The target is a YHS domain-containing protein from Cocleimonas.

Target sequence: MAKPLAVSNILSQPGFTLSLTSLRNSLIFLIIMWIGSSVAYAANGINIDSSNGLAIHGYDPVAYFSDSKPVEGKQEYTLDYKGNKWAFASEKNKQAFVENPEAFIPQYGGHCAYAAGKNAIANTDPFAWTIHNKKLFLNYSIGTRELWLKDKEAHIASADGYWPSLMKQVP

Starting minibinder: QDYYDYDDDGDDDDDDDELFEIYRRYRRRHGILPPFSDAIMKFIDQMMRGKGTLEDFLEWLRRQQ

All structures here, and every reported effect on binding, come from computation rather than experiment.

## Variant 1

F20→R, R27→E, D38→L and K42→R, placed in the starting binder, shift predicted binding unfavorably. Originally, F20 in the binder's first helix rests against target A115, K118 and A120, and R27 hydrogen-bonds to the target's N119 backbone. In the second helix, D38 bonds to the target's N123 backbone and lies against its Y140, which K42 only grazes. The variant cannot be placed reliably, so its new contacts are unknown.

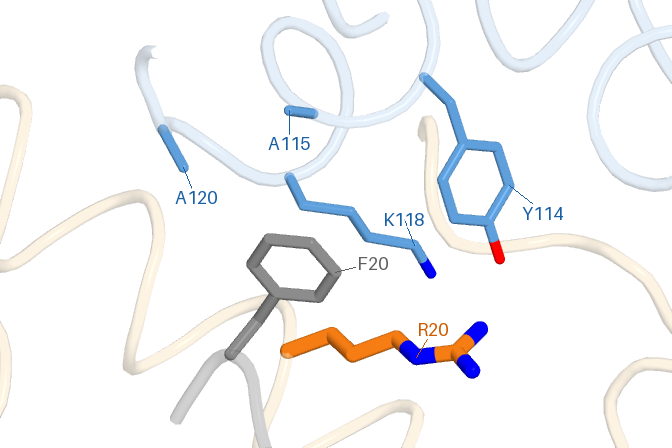
F20→R overlaid on the earlier pose near target Y114, A115, K118 and A120, with the old side chain gray, the new one orange and target residues blue. Here and below, any dashes link polar atoms that lie close in one sampled model; the discussion ignores those that don't recur across predictions.

## Variant 2

Set against the starting design, the F20→L, R27→S, D45→S and M48→D variant has inferior predicted binding. Again, no dependable bound structure emerges. Besides changing positions 20 and 27, it replaces D45, which hydrogen-bonds to target S141, and M48, which covers target G143 and L147. A charged aspartate plausibly suits that nonpolar patch poorly, though any of the mutations could be responsible.

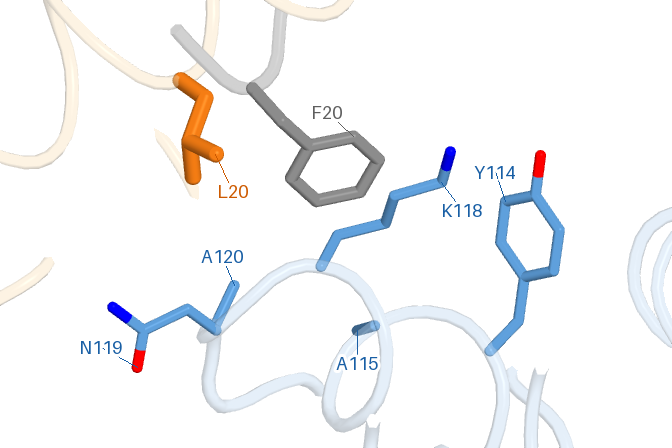
F20→L overlaid on the earlier pose, beside target Y114, A115, K118, N119 and A120.

## Variant 3

With F20→W and D38→K, the binder is predicted to bind more loosely. Its position on the target becomes uncertain. Tryptophan may be too bulky for the phenylalanine's spot, and lysine cannot accept a hydrogen bond from the target backbone as aspartate can.

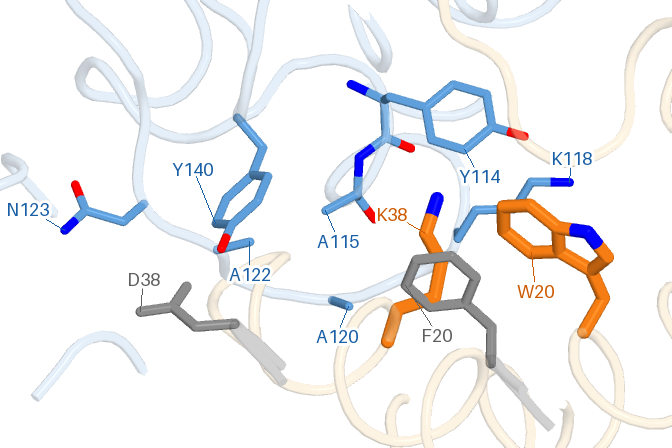
F20→W and D38→K overlaid on the earlier pose, among target Y114, K118, N123, Y140 and their neighbors.

## Variant 4

D13→Y, F20→Y, R24→M and S37→T leave predicted binding about where it was. Y13 loses a faint contact with target Y114, Y20 only brushes target K118, and M24 gives up the arginine's contacts with target K118 and N119. T37 keeps the serine's hydrogen bond to the target's I121 backbone.

The binder also moves, losing its D17 salt bridge to target K118 and its P34 contact with target P171, while its loop residues I32 and L33 engage target A120 and I121. Gains and losses may cancel. The starting design stays.

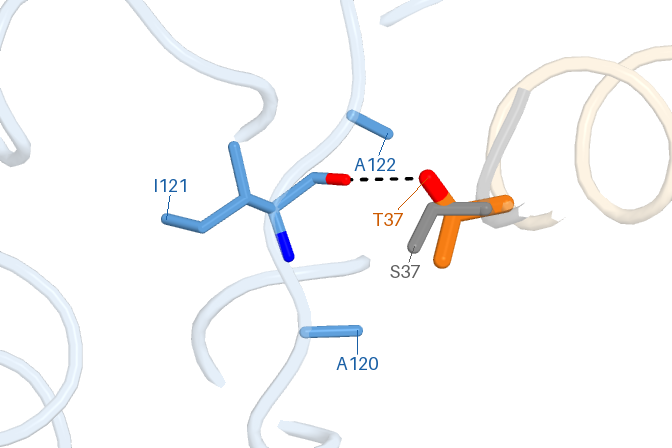
S37→T beside target A120, I121 and A122.

## Variant 5

Compared with the starting design, the F20→I and D38→S variant comes out inferior in predicted binding. No trustworthy complex is obtained. Isoleucine lacks the flat ring that lies over target K118 and A120, and serine may be too short to reach target N123, but the two effects cannot be separated.

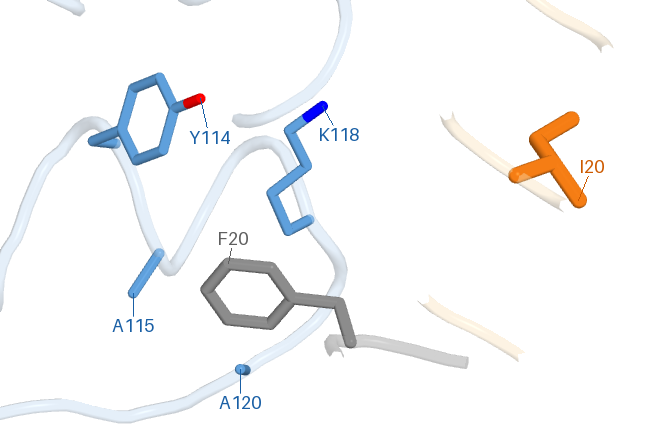
F20→I overlaid on the earlier pose, beside target Y114, A115, K118 and A120.

## Variant 6

Given L33→P and K42→E, the binder is expected to bind much as before. Neither residue at loop position 33 holds a lasting contact. E42 hydrogen-bonds to target Y140, which lysine hardly reached. However, binder R27, I32 and S37 lose their contacts with target N119, Q169 and A122 respectively, perhaps offsetting the gain. Neither mutation is kept.

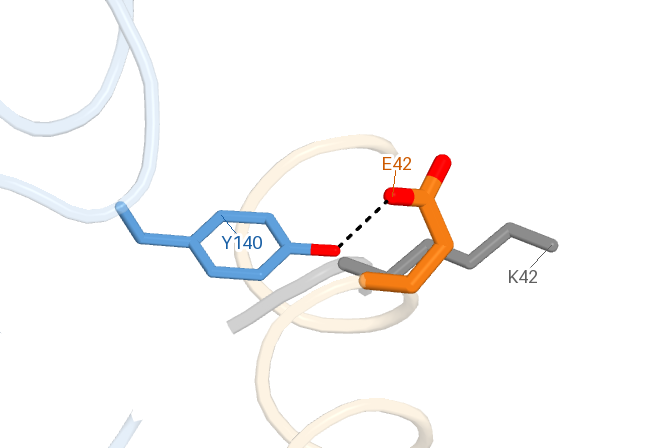
K42→E next to target Y140.

## Variant 7

S37→A and K42→D shift predicted binding favorably. In the loop, A37 loses the serine's hydrogen bond to target I121 but still touches target A122. D42 both hydrogen-bonds to target Y140 and nestles against it. A short carboxylate is a reasonable partner for tyrosine and may explain the gain, although neither mutation is tested alone. Both carry forward in the best design so far.

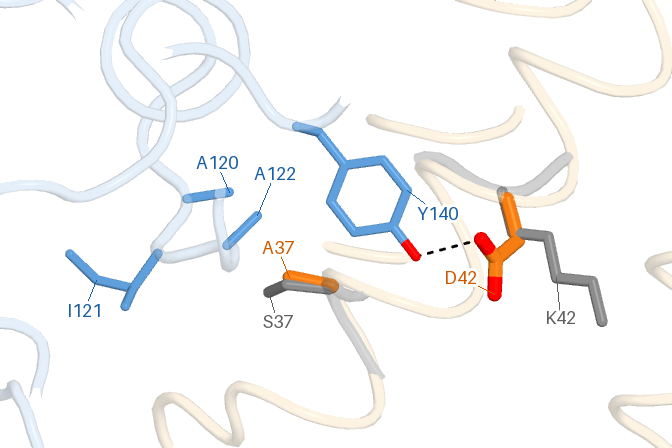
S37→A and K42→D with target A120, I121, A122 and Y140.

## Variant 8

Against the best design so far, the D16→I variant shows superior predicted binding. By this stage, D16 in the first helix only skims target Y114 and L147, whereas isoleucine sits against both. An aromatic ring and a leucine probably make better company for a hydrocarbon than for a charge. Binder R27 also gains a hydrogen bond to target N119, while binder A37 leaves target A122. I16 is kept.

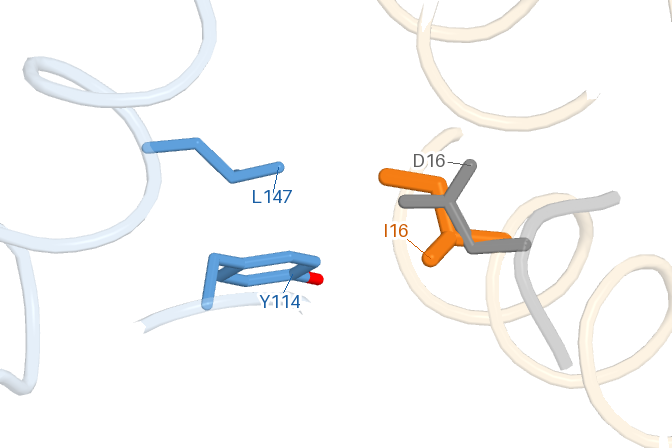
D16→I beside target Y114 and L147.

## Variant 9

With I44→V and D45→L in its second helix, the binder is predicted to hold the target more loosely. Position 44 stays at the fringe, near target L147 and now Y114. L45 trades the aspartate's hydrogen bond to target S141 for nonpolar contact with target Y140 and G143. The binder shifts, and its F20 and R24 gain contacts along target K118 to A120. These contacts do not clearly explain the decline, and the pair is set aside.

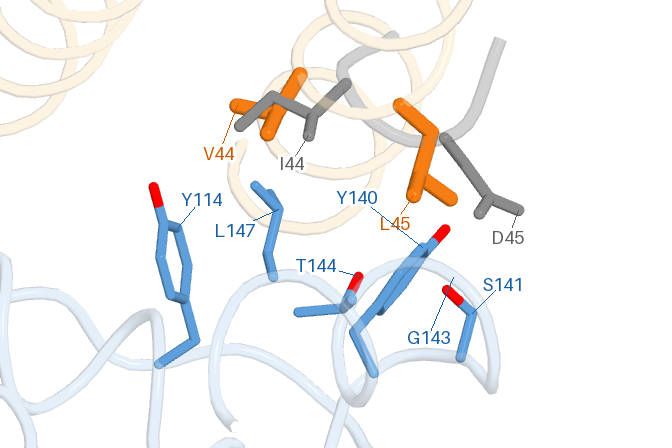
I44→V and D45→L among target Y114, Y140, S141, G143, T144 and L147.

## Variant 10

D13→N, placed in the best design so far, leaves predicted binding essentially unchanged. Neither side chain engages the target consistently in this pose, so removing the charge probably costs little. D13 remains.

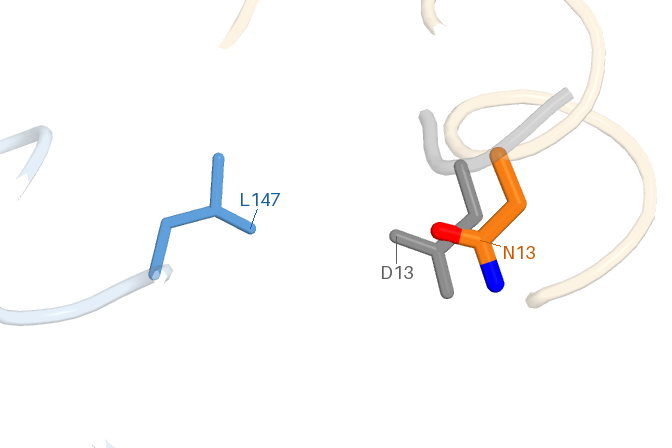
D13→N with target L147.

## Variant 11

The F20→D and D42→Y variant proves far inferior to the best design so far in predicted binding. It has no reliable placement. F20 had been lying against target K118, and D42 bonding to target Y140. Aspartate could in principle pair with the lysine, but it sacrifices the ring's nonpolar surface, while tyrosine at 42 removes a carboxylate and adds bulk. The variant is dropped.

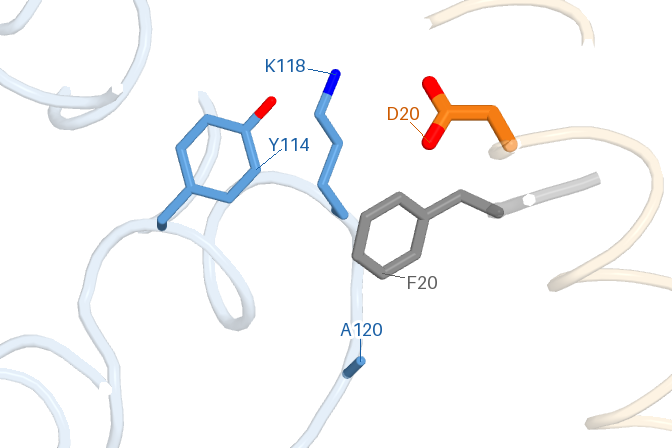
F20→D overlaid on the earlier pose, near target Y114, K118 and A120.

## Variant 12

Carrying D2→E, Y4→V, F20→V and D38→S, the binder is predicted to bind much more loosely. The bound arrangement is unresolved. D2 had no regular partner, but Y4 touched target I142 and G143, F20 met target K118, and D38 engaged target N123 and Y140. Shrinking these last three side chains together may remove too much support. None is kept.

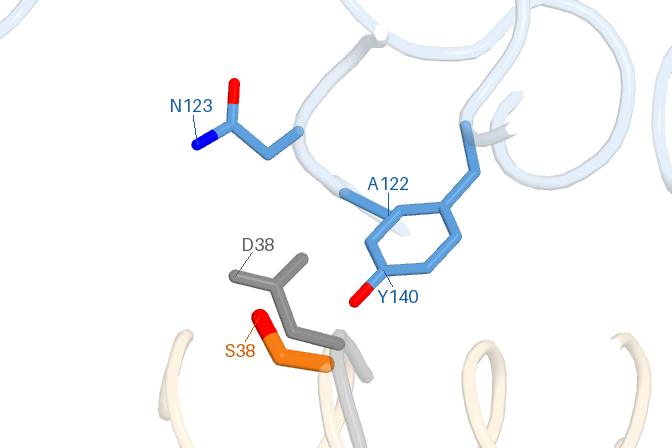
D38→S overlaid on the earlier pose, with target A122, N123 and Y140.

## Variant 13

Y3→W and Y4→T leave computed binding roughly where it was. Position 3 stays clear of the target, and T4 loses the tyrosine's contact with target I142 and G143. That contact seems dispensable, which points to positions 20 and 38 as likelier causes in variant 12. Both tyrosines stay.

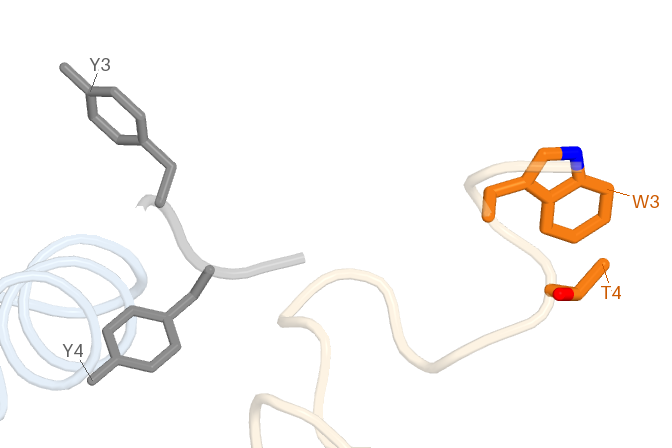
Y3→W and Y4→T, with the old binder overlaid on the new pose and no target residue near enough to draw.

## Variant 14

Set against the best design so far, the Y6→V variant is practically indistinguishable in predicted binding. Y6 leans on target K150, valine does not, and the binder repositions. This N-terminal contact also appears to add little. The mutation is not retained.

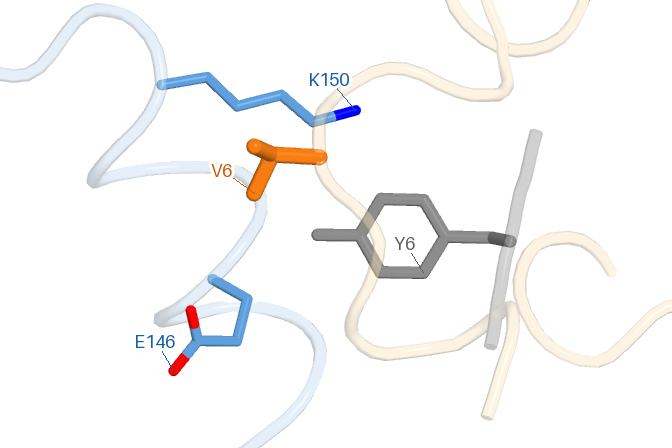
Y6→V near target E146 and K150, with the old binder overlaid on the new pose.

## Variant 15

With F36→S, I44→V, D45→L and M48→A, the binder is predicted to bind more tightly. S36 brushes target I121, where phenylalanine had no persistent contact, and V44 moves from grazing target L147 to grazing Y114. L45 gives up the bond to target S141 and covers G143. A48 meets target L147, which M48 was no longer touching.

The binder resettles. Its D13 forms a salt bridge with target K118, F20 reaches target A120, and R24 bonds to the target's N119 backbone, while binder Y23 and R27 let go of target A120 and N119.

I44→V and D45→L were unfavorable alone as a pair in variant 9, so the difference lies with F36→S, M48→A or both. Smaller side chains may let the binder seat differently. All four mutations carry forward.

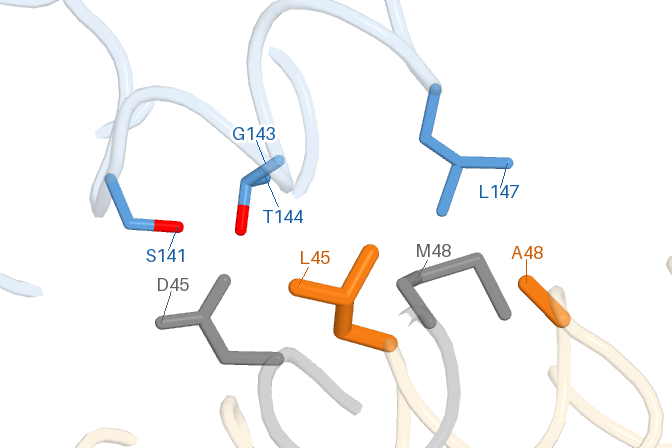
D45→L and M48→A beside target S141, G143, T144 and L147.

## Variant 16

F20→W, D38→M, M41→Y and A48→Y shift predicted binding sharply for the worse. No credible pose results. Beforehand, F20 contacts target Y114, K118 and A120, D38 bonds to target N123, M41 fits among target A115, A122 and Y140, and A48 meets target L147. Larger rings probably crowd these sites, and methionine is a poor substitute for a hydrogen-bonding carboxylate. The variant is discarded.

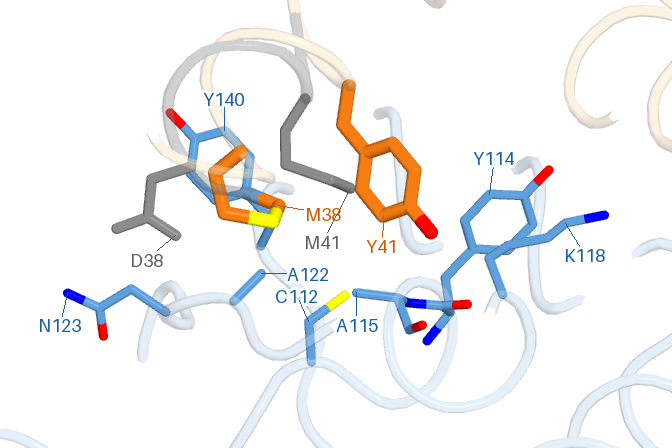
D38→M and M41→Y overlaid on the earlier pose, among target Y114, A115, A122, N123, Y140 and their neighbors.

## The resulting design

The best design overall is variant 15, combining D16→I, F36→S, S37→A, K42→D, I44→V, D45→L and M48→A. Its predicted binding is far better than the starting design's, and its interface is modelled with confidence.

Final sequence: QDYYDYDDDGDDDDDIDELFEIYRRYRRRHGILPPSADAIMDFVLQMARGKGTLEDFLEWLRRQQ

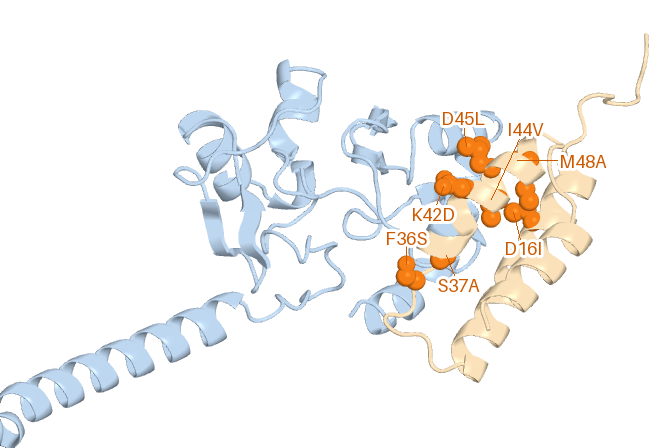
The final complex, with the target pale blue, the binder pale orange and side chains that differ from the start as orange spheres.

## What this target wants

The predictions favor a nonpolar center on the binder: phenylalanine at 20 against target Y114, K118 and A120, and methionine at 41 against target A115, A122 and Y140. Leucine at 45 and a small alanine at 48 cover target G143 and L147, although leucine is favored only alongside the other changes in variant 15. Isoleucine beats aspartate at 16, the only gain isolated to one mutation, though it is not among the main final contacts.

Polar groups surround that center. Binder D13 and D17 pair with target K118, and binder R49 with target E146. Binder R24, the A37 backbone and D38 hydrogen-bond to the target backbone at N119, I121 and N123 respectively, while binder P34 and P35 rest on target P171 and Q169. Aspartate at 42 accompanies an earlier gain, and the N-terminal tyrosines seem to matter little.

The predictions argue against replacing F20 and D38 together, or enlarging several central side chains at once. Every variant that changes F20 loses a reliable pose except the one with tyrosine, its closest relative. Neither F20 nor D38 is ever mutated alone, so their individual importance remains an inference.